Student: How can a nanobody fit a site where aromatic and aliphatic side chains lie among charged residues and exposed backbone? The target is FK506-binding protein 1B from Eurotiomycetes, and numbering runs sequentially along each chain, without an antibody scheme.

Target: MNPPQGVTKTILRPGNGRDSPHTGDTVIIDYTGYLYDDTRGENEYFMGTQFDTSQGRGPLKTEIGVGKVILGWDKGVQQMTLGEKAILTISSDNGYGKRGFPGLIPPDSGLVLYVCSPAG

Starting nanobody: DVQLVESGGGLVQPGGSLRLSCAASGRISRLLLMGWFRQAPGKEREFIGAIDPASGKTYYAVSEKGRFTISRDNSKNTLYLQMNSLRPEDTAVYYCAAVESLLLLRNGNDFAYWGQGTLVTVSS

In silico complex, binder last:
Amino acid sequence: MNPPQGVTKTILRPGNGRDSPHTGDTVIIDYTGYLYDDTRGENEYFMGTQFDTSQGRGPLKTEIGVGKVILGWDKGVQQMTLGEKAILTISSDNGYGKRGFPGLIPPDSGLVLYVCSPAG
Amino acid sequence: DVQLVESGGGLVQPGGSLRLSCAASGRISRLLLMGWFRQAPGKEREFIGAIDPASGKTYYAVSEKGRFTISRDNSKNTLYLQMNSLRPEDTAVYYCAAVESLLLLRNGNDFAYWGQGTLVTVSS
Repeated sequence: MNPPQGVTKTILRPGNGRDSPHTGDTVIIDYTGYLYDDTRGENEYFMGTQFDTSQGRGPLKTEIGVGKVILGWDKGVQQMTLGEKAILTISSDNGYGKRGFPGLIPPDSGLVLYVCSPAG
Repeated sequence: DVQLVESGGGLVQPGGSLRLSCAASGRISRLLLMGWFRQAPGKEREFIGAIDPASGKTYYAVSEKGRFTISRDNSKNTLYLQMNSLRPEDTAVYYCAAVESLLLLRNGNDFAYWGQGTLVTVSS
């Protein structure tokens, strides 16, 4: 099961089209993460089993573009503009690679991240 | 921040049982997972398992299936590791760890918050 190589962004709600984070900026982002599952189909954005969400805990606050998060999130969030909601479809090597994370992320898993930039 | 303090380590005979505790304090409402790792001498740090404090759902590394149980006391913000049928190869420093998001696990390994560890020795 393999998503397209790298990070593919699908816009669900456009942002302002001009204000994107720069490398080193602190972002505050709501998200839900799913394992990529090609049996779910494109109209469900290939969203398989949920592995993580910010719901109930508050948005993730972190620096962007500096290697503090998985590569696909670092790349994809830098392409988003203020107010945008998007799906980030992430290949395994931009996620957790062939190691995965025992018990949670299988080896060589693609990821699908629903991401909302509400700040602004 | 989050502070984690392990306790309950010590010397135990093969076949015995031991329960480790991890007291958590600080900004713990933002945690996605609290979990246990161990590191035996000369070996890489090894994930044992974790619990999602909000849902109570647990996750275990395949190698530890059946002998170790993770639980949490919601009222005390305390994580437990119950270890049964202990073997000499279980000798290690055991670490409590926590993370706010799996997205912060770049390269798949490093929880953000760690305790100082508690030594478990399994020997006659």

Tutor: It must cover greasy surface without stranding polar groups. All structures and outcomes here are computed predictions, and real binding may differ. Each candidate is built on the reference, the best design so far, and compared with it.

Student: What happens with L32V/L104V/R106K/F111L?

Tutor: L32 in CDR1 touches target D52 and R57. In CDR3, binder L104, R106 and F111 meet target L60, G67 with V69, and F101, respectively. The candidate scores far below the start. V32 loses D52 and K106 has no lasting partner, while V104 and L111 stay in contact. Lost packing may matter, but no swap is isolated.

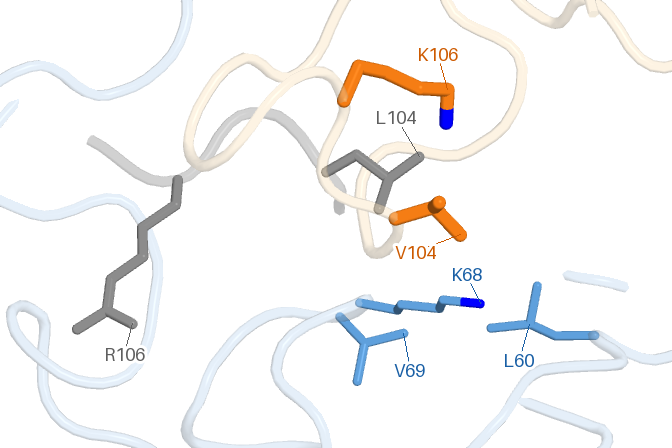
R106K/L104V near target L60, K68 and V69, with the old binder overlaid on the new pose, old side chains gray, new ones orange and target residues blue. Dashes in these pictures mark polar contacts in a single prediction; only those that persist from model to model count as bonds in the text.

Student: And S101M/L103Q, in CDR3?

Tutor: S101 hydrogen-bonds to target Y31 and D52. L103 nestles among target Y31, L60, I70 and W73, pairing backbones with I70. This scores far below the reference and has no reliable placement. Removing a small hydroxyl and putting an amide among hydrophobic residues could both hurt.

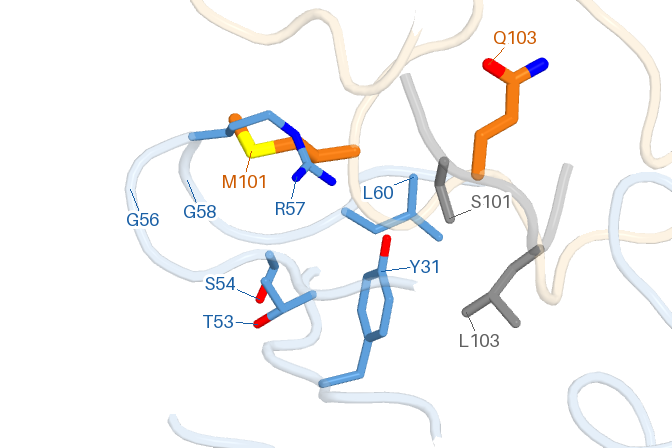
L103Q/S101M overlaid on the earlier pose, near target Y31, R57 and L60.

Student: What about L102R/F111M?

Tutor: L102 in CDR3 lies against target F51, D52 and L104, its backbone bonding to D52 and Y96; binder F111 touches target F101. The pair scores far below the reference, and its position is too uncertain to give contacts. Arginine may suit that largely nonpolar patch poorly.

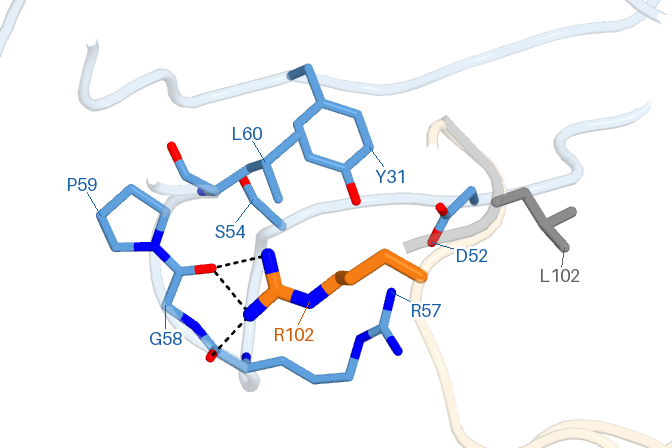
L102R with target Y31, D52, R57 and L60.

Student: What does R30S do?

Tutor: R30 in CDR1 bonds through its backbone to target R57. The candidate scores about level, so the reference stays. Serine keeps that bond, which presumably needs no particular side chain.

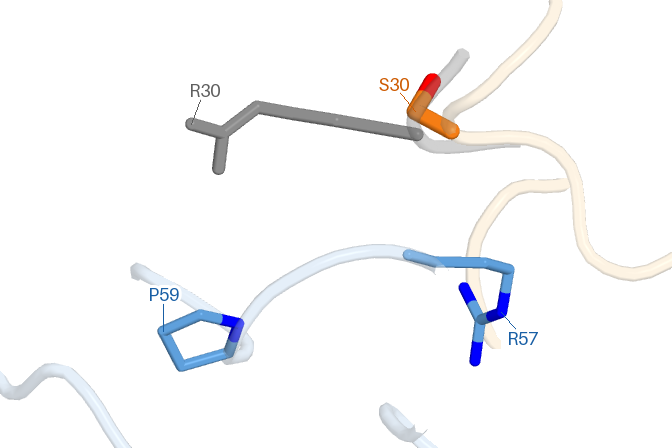
R30S beside target R57 and P59.

Student: And L32K?

Tutor: Leucine rests against target D52 and R57. Lysine scores above it and enters the reference. It keeps both contacts and adds a salt bridge to D52, which seems to outweigh having positive R57 nearby.

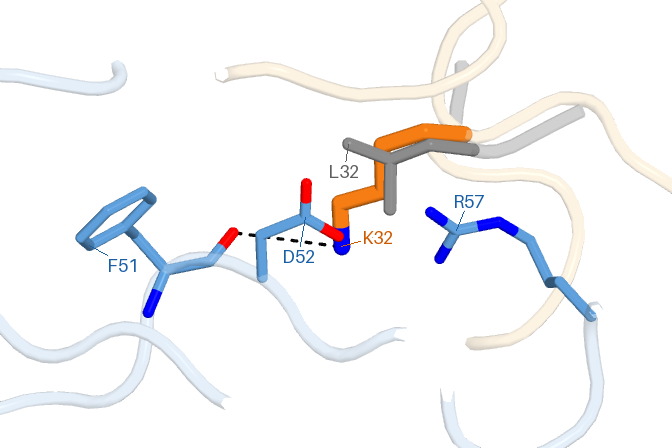
L32K with target F51, D52 and R57.

Student: How does S29E/Y59H/L103D/R106Y fare?

Tutor: S29 in CDR1 grazes target R57, and Y59 in CDR2 touches target G103 and L104. Binder L103 occupies the hydrophobic pocket, while R106 lies along target G67 to I70. This scores far below the reference. H59 and Y106 still make contact, but D103 loses the I70 backbone bond and most packing, and sits near target D52. That meeting of negative charges is the likeliest culprit.

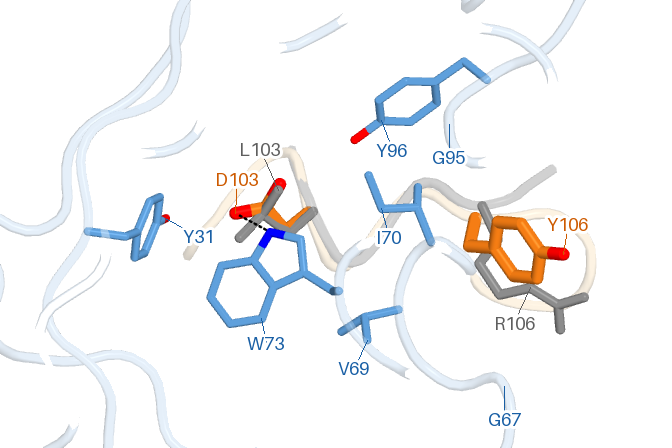
L103D/R106Y with target Y31, V69, I70 and W73.

Student: What about R106T/G108I?

Tutor: R106 also bonds to target G67's backbone, while G108 in CDR3 only brushes target R99. The candidate scores above the reference and replaces it. T106 retains target V69 and I70, and I108 reaches target R99, F101 and P102. New hydrophobic packing where glycine offered no side chain plausibly helps, though either swap could contribute.

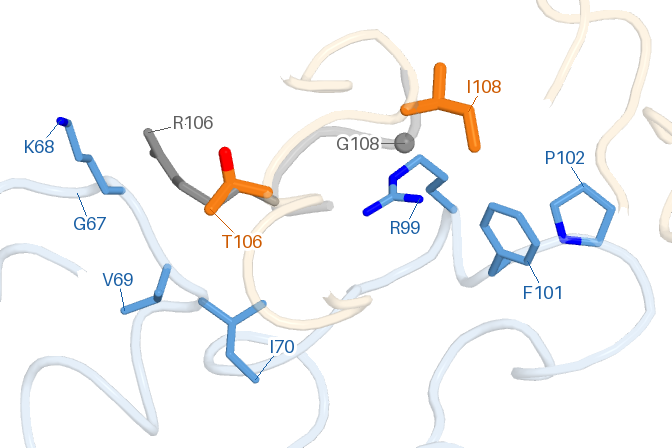
R106T/G108I with target V69, I70, R99, F101 and P102.

Student: And R30Q/K32Q/S101W/T106E?

Tutor: R30 bonds to target R57, K32 pairs with D52, S101 bonds to Y31 and D52, and T106 covers V69 and I70. The result scores far below the reference. Q30 disengages, Q32 trades the salt bridge for a hydrogen bond, and E106 hardly reaches the target. W101 packs broadly without serine's bonds, and binder L102 loses its backbone bond to D52. Extra bulk apparently cannot replace this polar network.

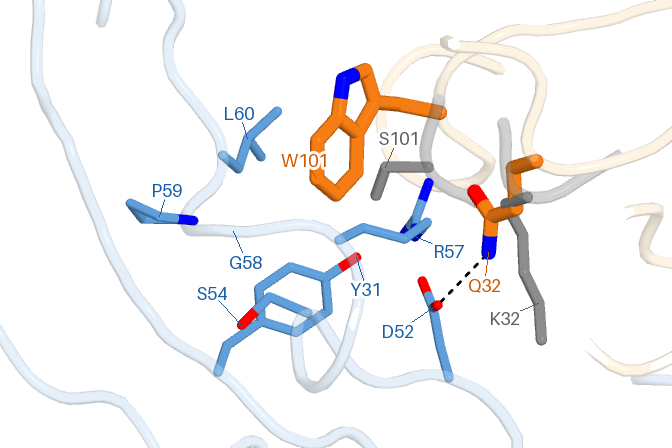
S101W/K32Q with target Y31, D52, R57 and L60.

Student: What comes of L102M/L104Y/T106F/A112Q?

Tutor: Binder L102 now touches target F51, D52 and F101; binder L104 meets only L60, and T106 meets V69 and I70. A112 has no regular partner. This scores above the reference, so all four carry forward. M102 adds target L104. Y104 spreads onto target T62, K68 and V69, hydrogen-bonding to T62. F106 keeps threonine's partners, and Q112 stays free. Wider coverage probably helps, but the credit belongs to the set.

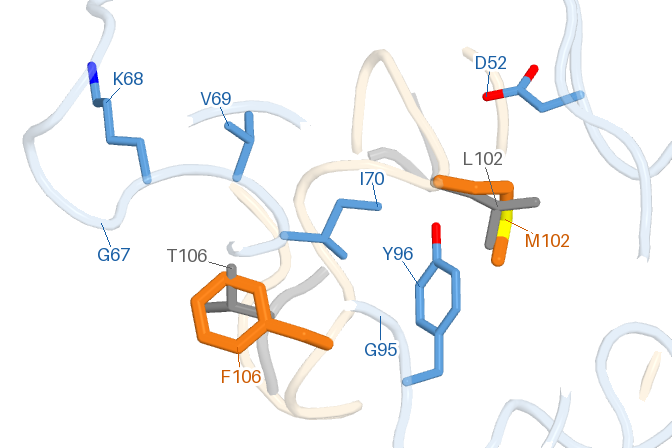
L102M/T106F with target D52, V69, I70 and Y96.

Student: And Y59L/S101G?

Tutor: Y59 covers target F101, G103 and L104, while S101 holds target Y31 and D52. The candidate scores far below the reference. The nanobody sits differently, with L59 skimming target F51 and D52 and G101 out of contact. Losing the ring, the hydroxyl or both may unseat it.

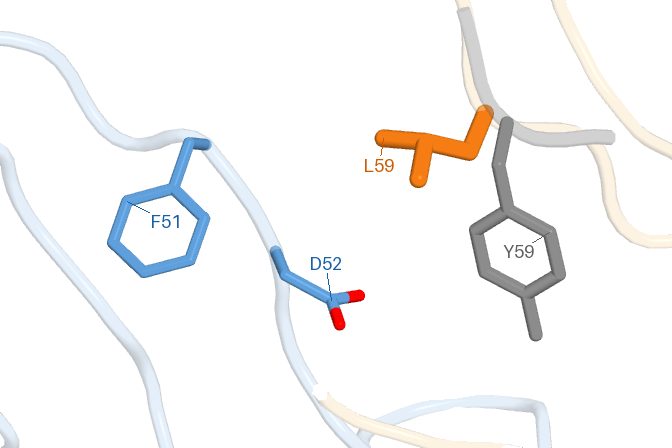
Y59L near target F51 and D52, with the old binder overlaid on the new pose.

Student: How about K32Y?

Tutor: K32 forms the salt bridge with target D52. Tyrosine scores below it. The ring touches target D52, R57 and L104 and bonds to F51's backbone, but those contacts seem worth less than lysine's complementary charge.

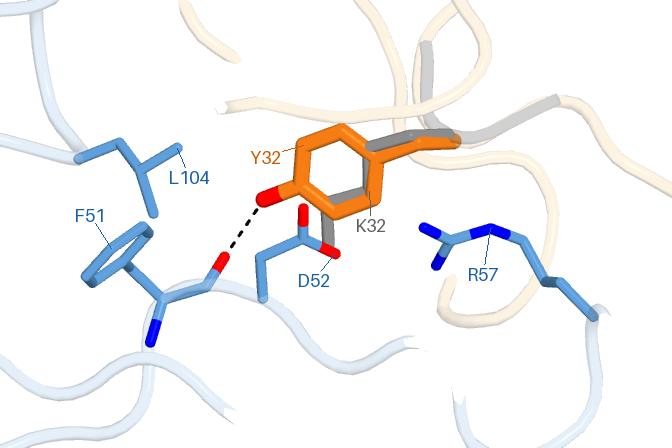
K32Y with target F51, D52, R57 and L104.

Student: What does Y104W/L105M do?

Tutor: Y104 spans target L60, T62, K68 and V69, and neighboring L105 leans on target F101. This scores below the reference. W104 keeps the T62 bond but loses K68, M105 keeps F101, and binder S101 loses its bond to D52. The larger ring may shift the loop, although methionine could too.

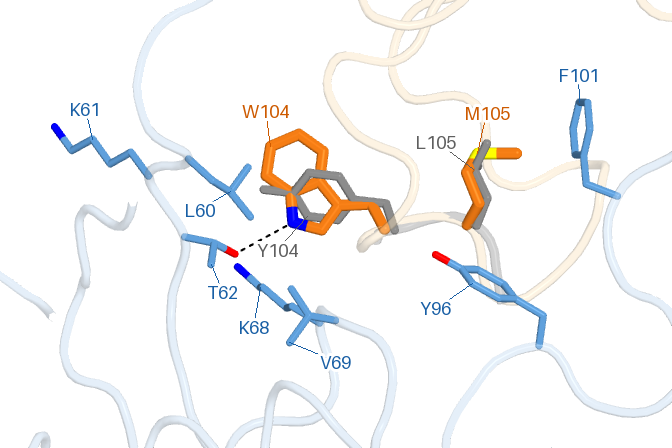
Y104W/L105M with target L60, T62, K68, V69 and F101.

Student: And L31Y/F106V?

Tutor: Binder L31 in CDR1 grazes target R57, and F106 covers target V69 and I70. The pair scores about even and is not kept. Both new residues preserve those contacts. Binder V106 and L105 gain backbone bonds to target R99, while K32's salt bridge and R30's backbone bond to R57 disappear. Gains may offset losses, so the bridge does not look indispensable.

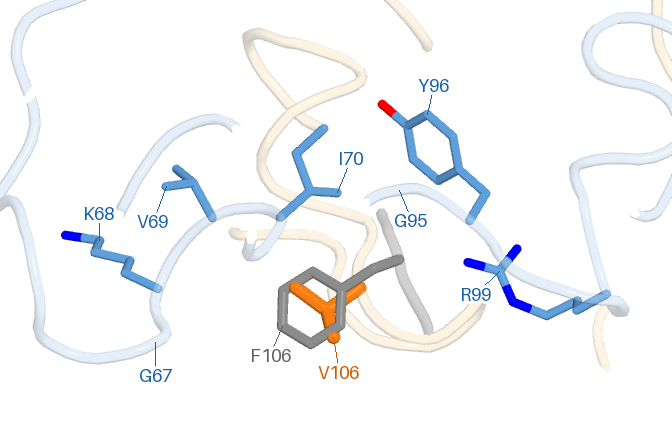
F106V with target V69, I70 and R99.

Student: What about S29Q/E100Q?

Tutor: S29 brushes target R57, and E100 in CDR3 bonds to it through the backbone. This scores much like the reference, which stays. Both interactions persist, and Q100 adds target L60. Glutamate's charge appears unimportant here.

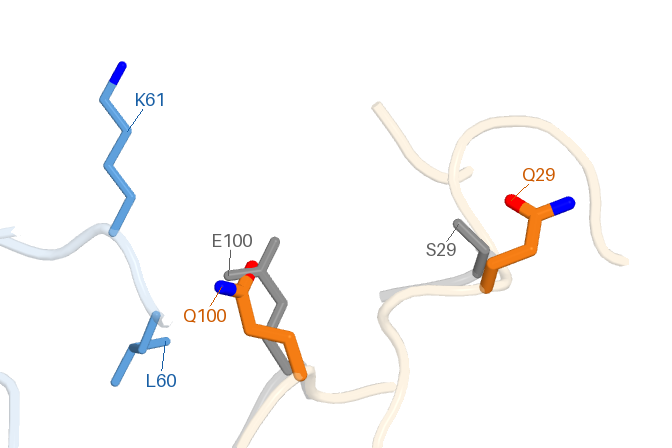
E100Q/S29Q with target L60 and K61.

Student: How does L103R fare?

Tutor: L103 sits among target Y31, V69, I70 and W73. Arginine scores far below it. It keeps the I70 backbone bond and finds hydrogen bonds to target T62 and K61's backbone, but stops packing against Y31 and I70. Binder K32's salt bridge also goes. This lone swap suggests that polar bonds cannot replace a hydrophobic fit in the pocket.

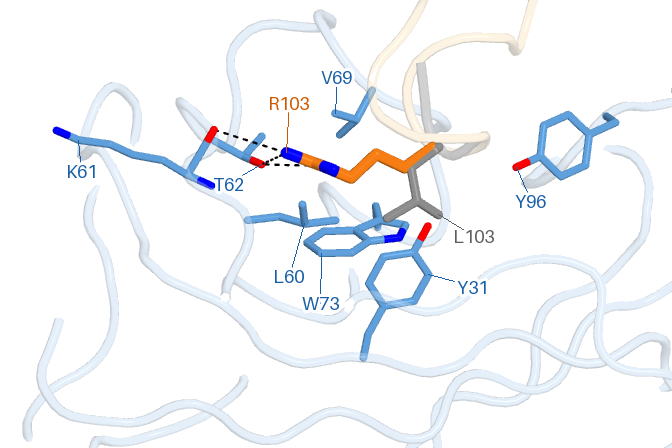
L103R with target Y31, K61, T62, V69 and W73.

Student: And R30A/L103E?

Tutor: R30 bonds to target R57 and P59's backbone, and L103 fills the same pocket. The candidate scores far below the reference, with no trustworthy placement. Since serine is tolerated at binder position 30 in the starting design, burying glutamate is the likelier problem.

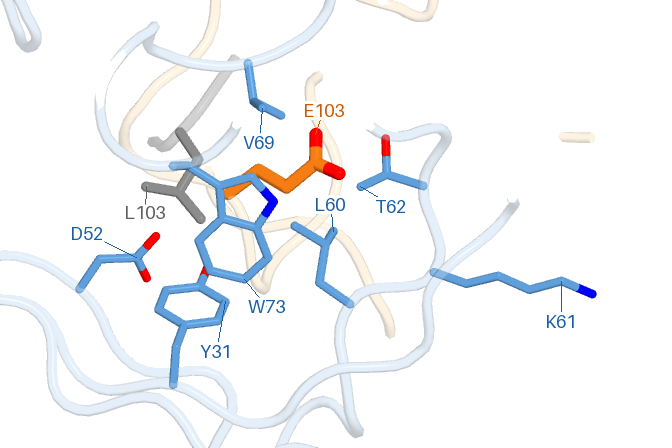
L103E overlaid on the earlier pose, near target Y31, D52, V69 and W73.

Student: Which design ranks highest overall?

Tutor: The one carrying L32K/L102M/L104Y/R106F/G108I/A112Q. It scores far above the start, and its interface is predicted with confidence.

Its sequence: DVQLVESGGGLVQPGGSLRLSCAASGRISRLKLMGWFRQAPGKEREFIGAIDPASGKTYYAVSEKGRFTISRDNSKNTLYLQMNSLRPEDTAVYYCAAVESMLYLFNINDFQYWGQGTLVTVSS

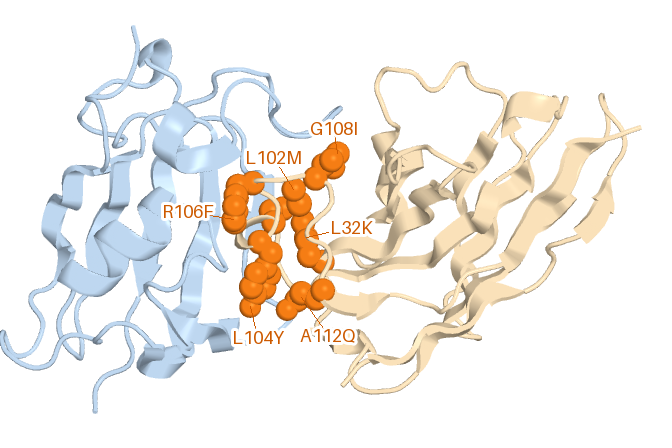
The whole final complex, with the target pale blue, the binder pale orange and side chains that differ from the start as orange spheres.

Student: So what does this target want from a binder?

Tutor: The predictions favor an interface carried by CDR3. Leucine at 103 fills the pocket by target Y31, I70 and W73, a small hydroxyl at 101 bonds to Y31 and D52, and a flexible hydrophobe at 102 covers F51. In CDR1, lysine at 32 is favored beside target D52.

Around that core, they favor binder Y104 against target T62, I108 against F101 and P102, and Y59 along the same target loop, though these preferences, like those at 101 and 102, rest on combined swaps. Binder position 106 accommodates threonine, valine or phenylalanine over V69 and I70, and positions 29 to 31 and 100 show some freedom.

Above all, avoid charge at 103, since every candidate replacing that leucine scores far below its reference. Glutamine there, bulk or glycine at 101, and arginine at 102 also look unfavorable.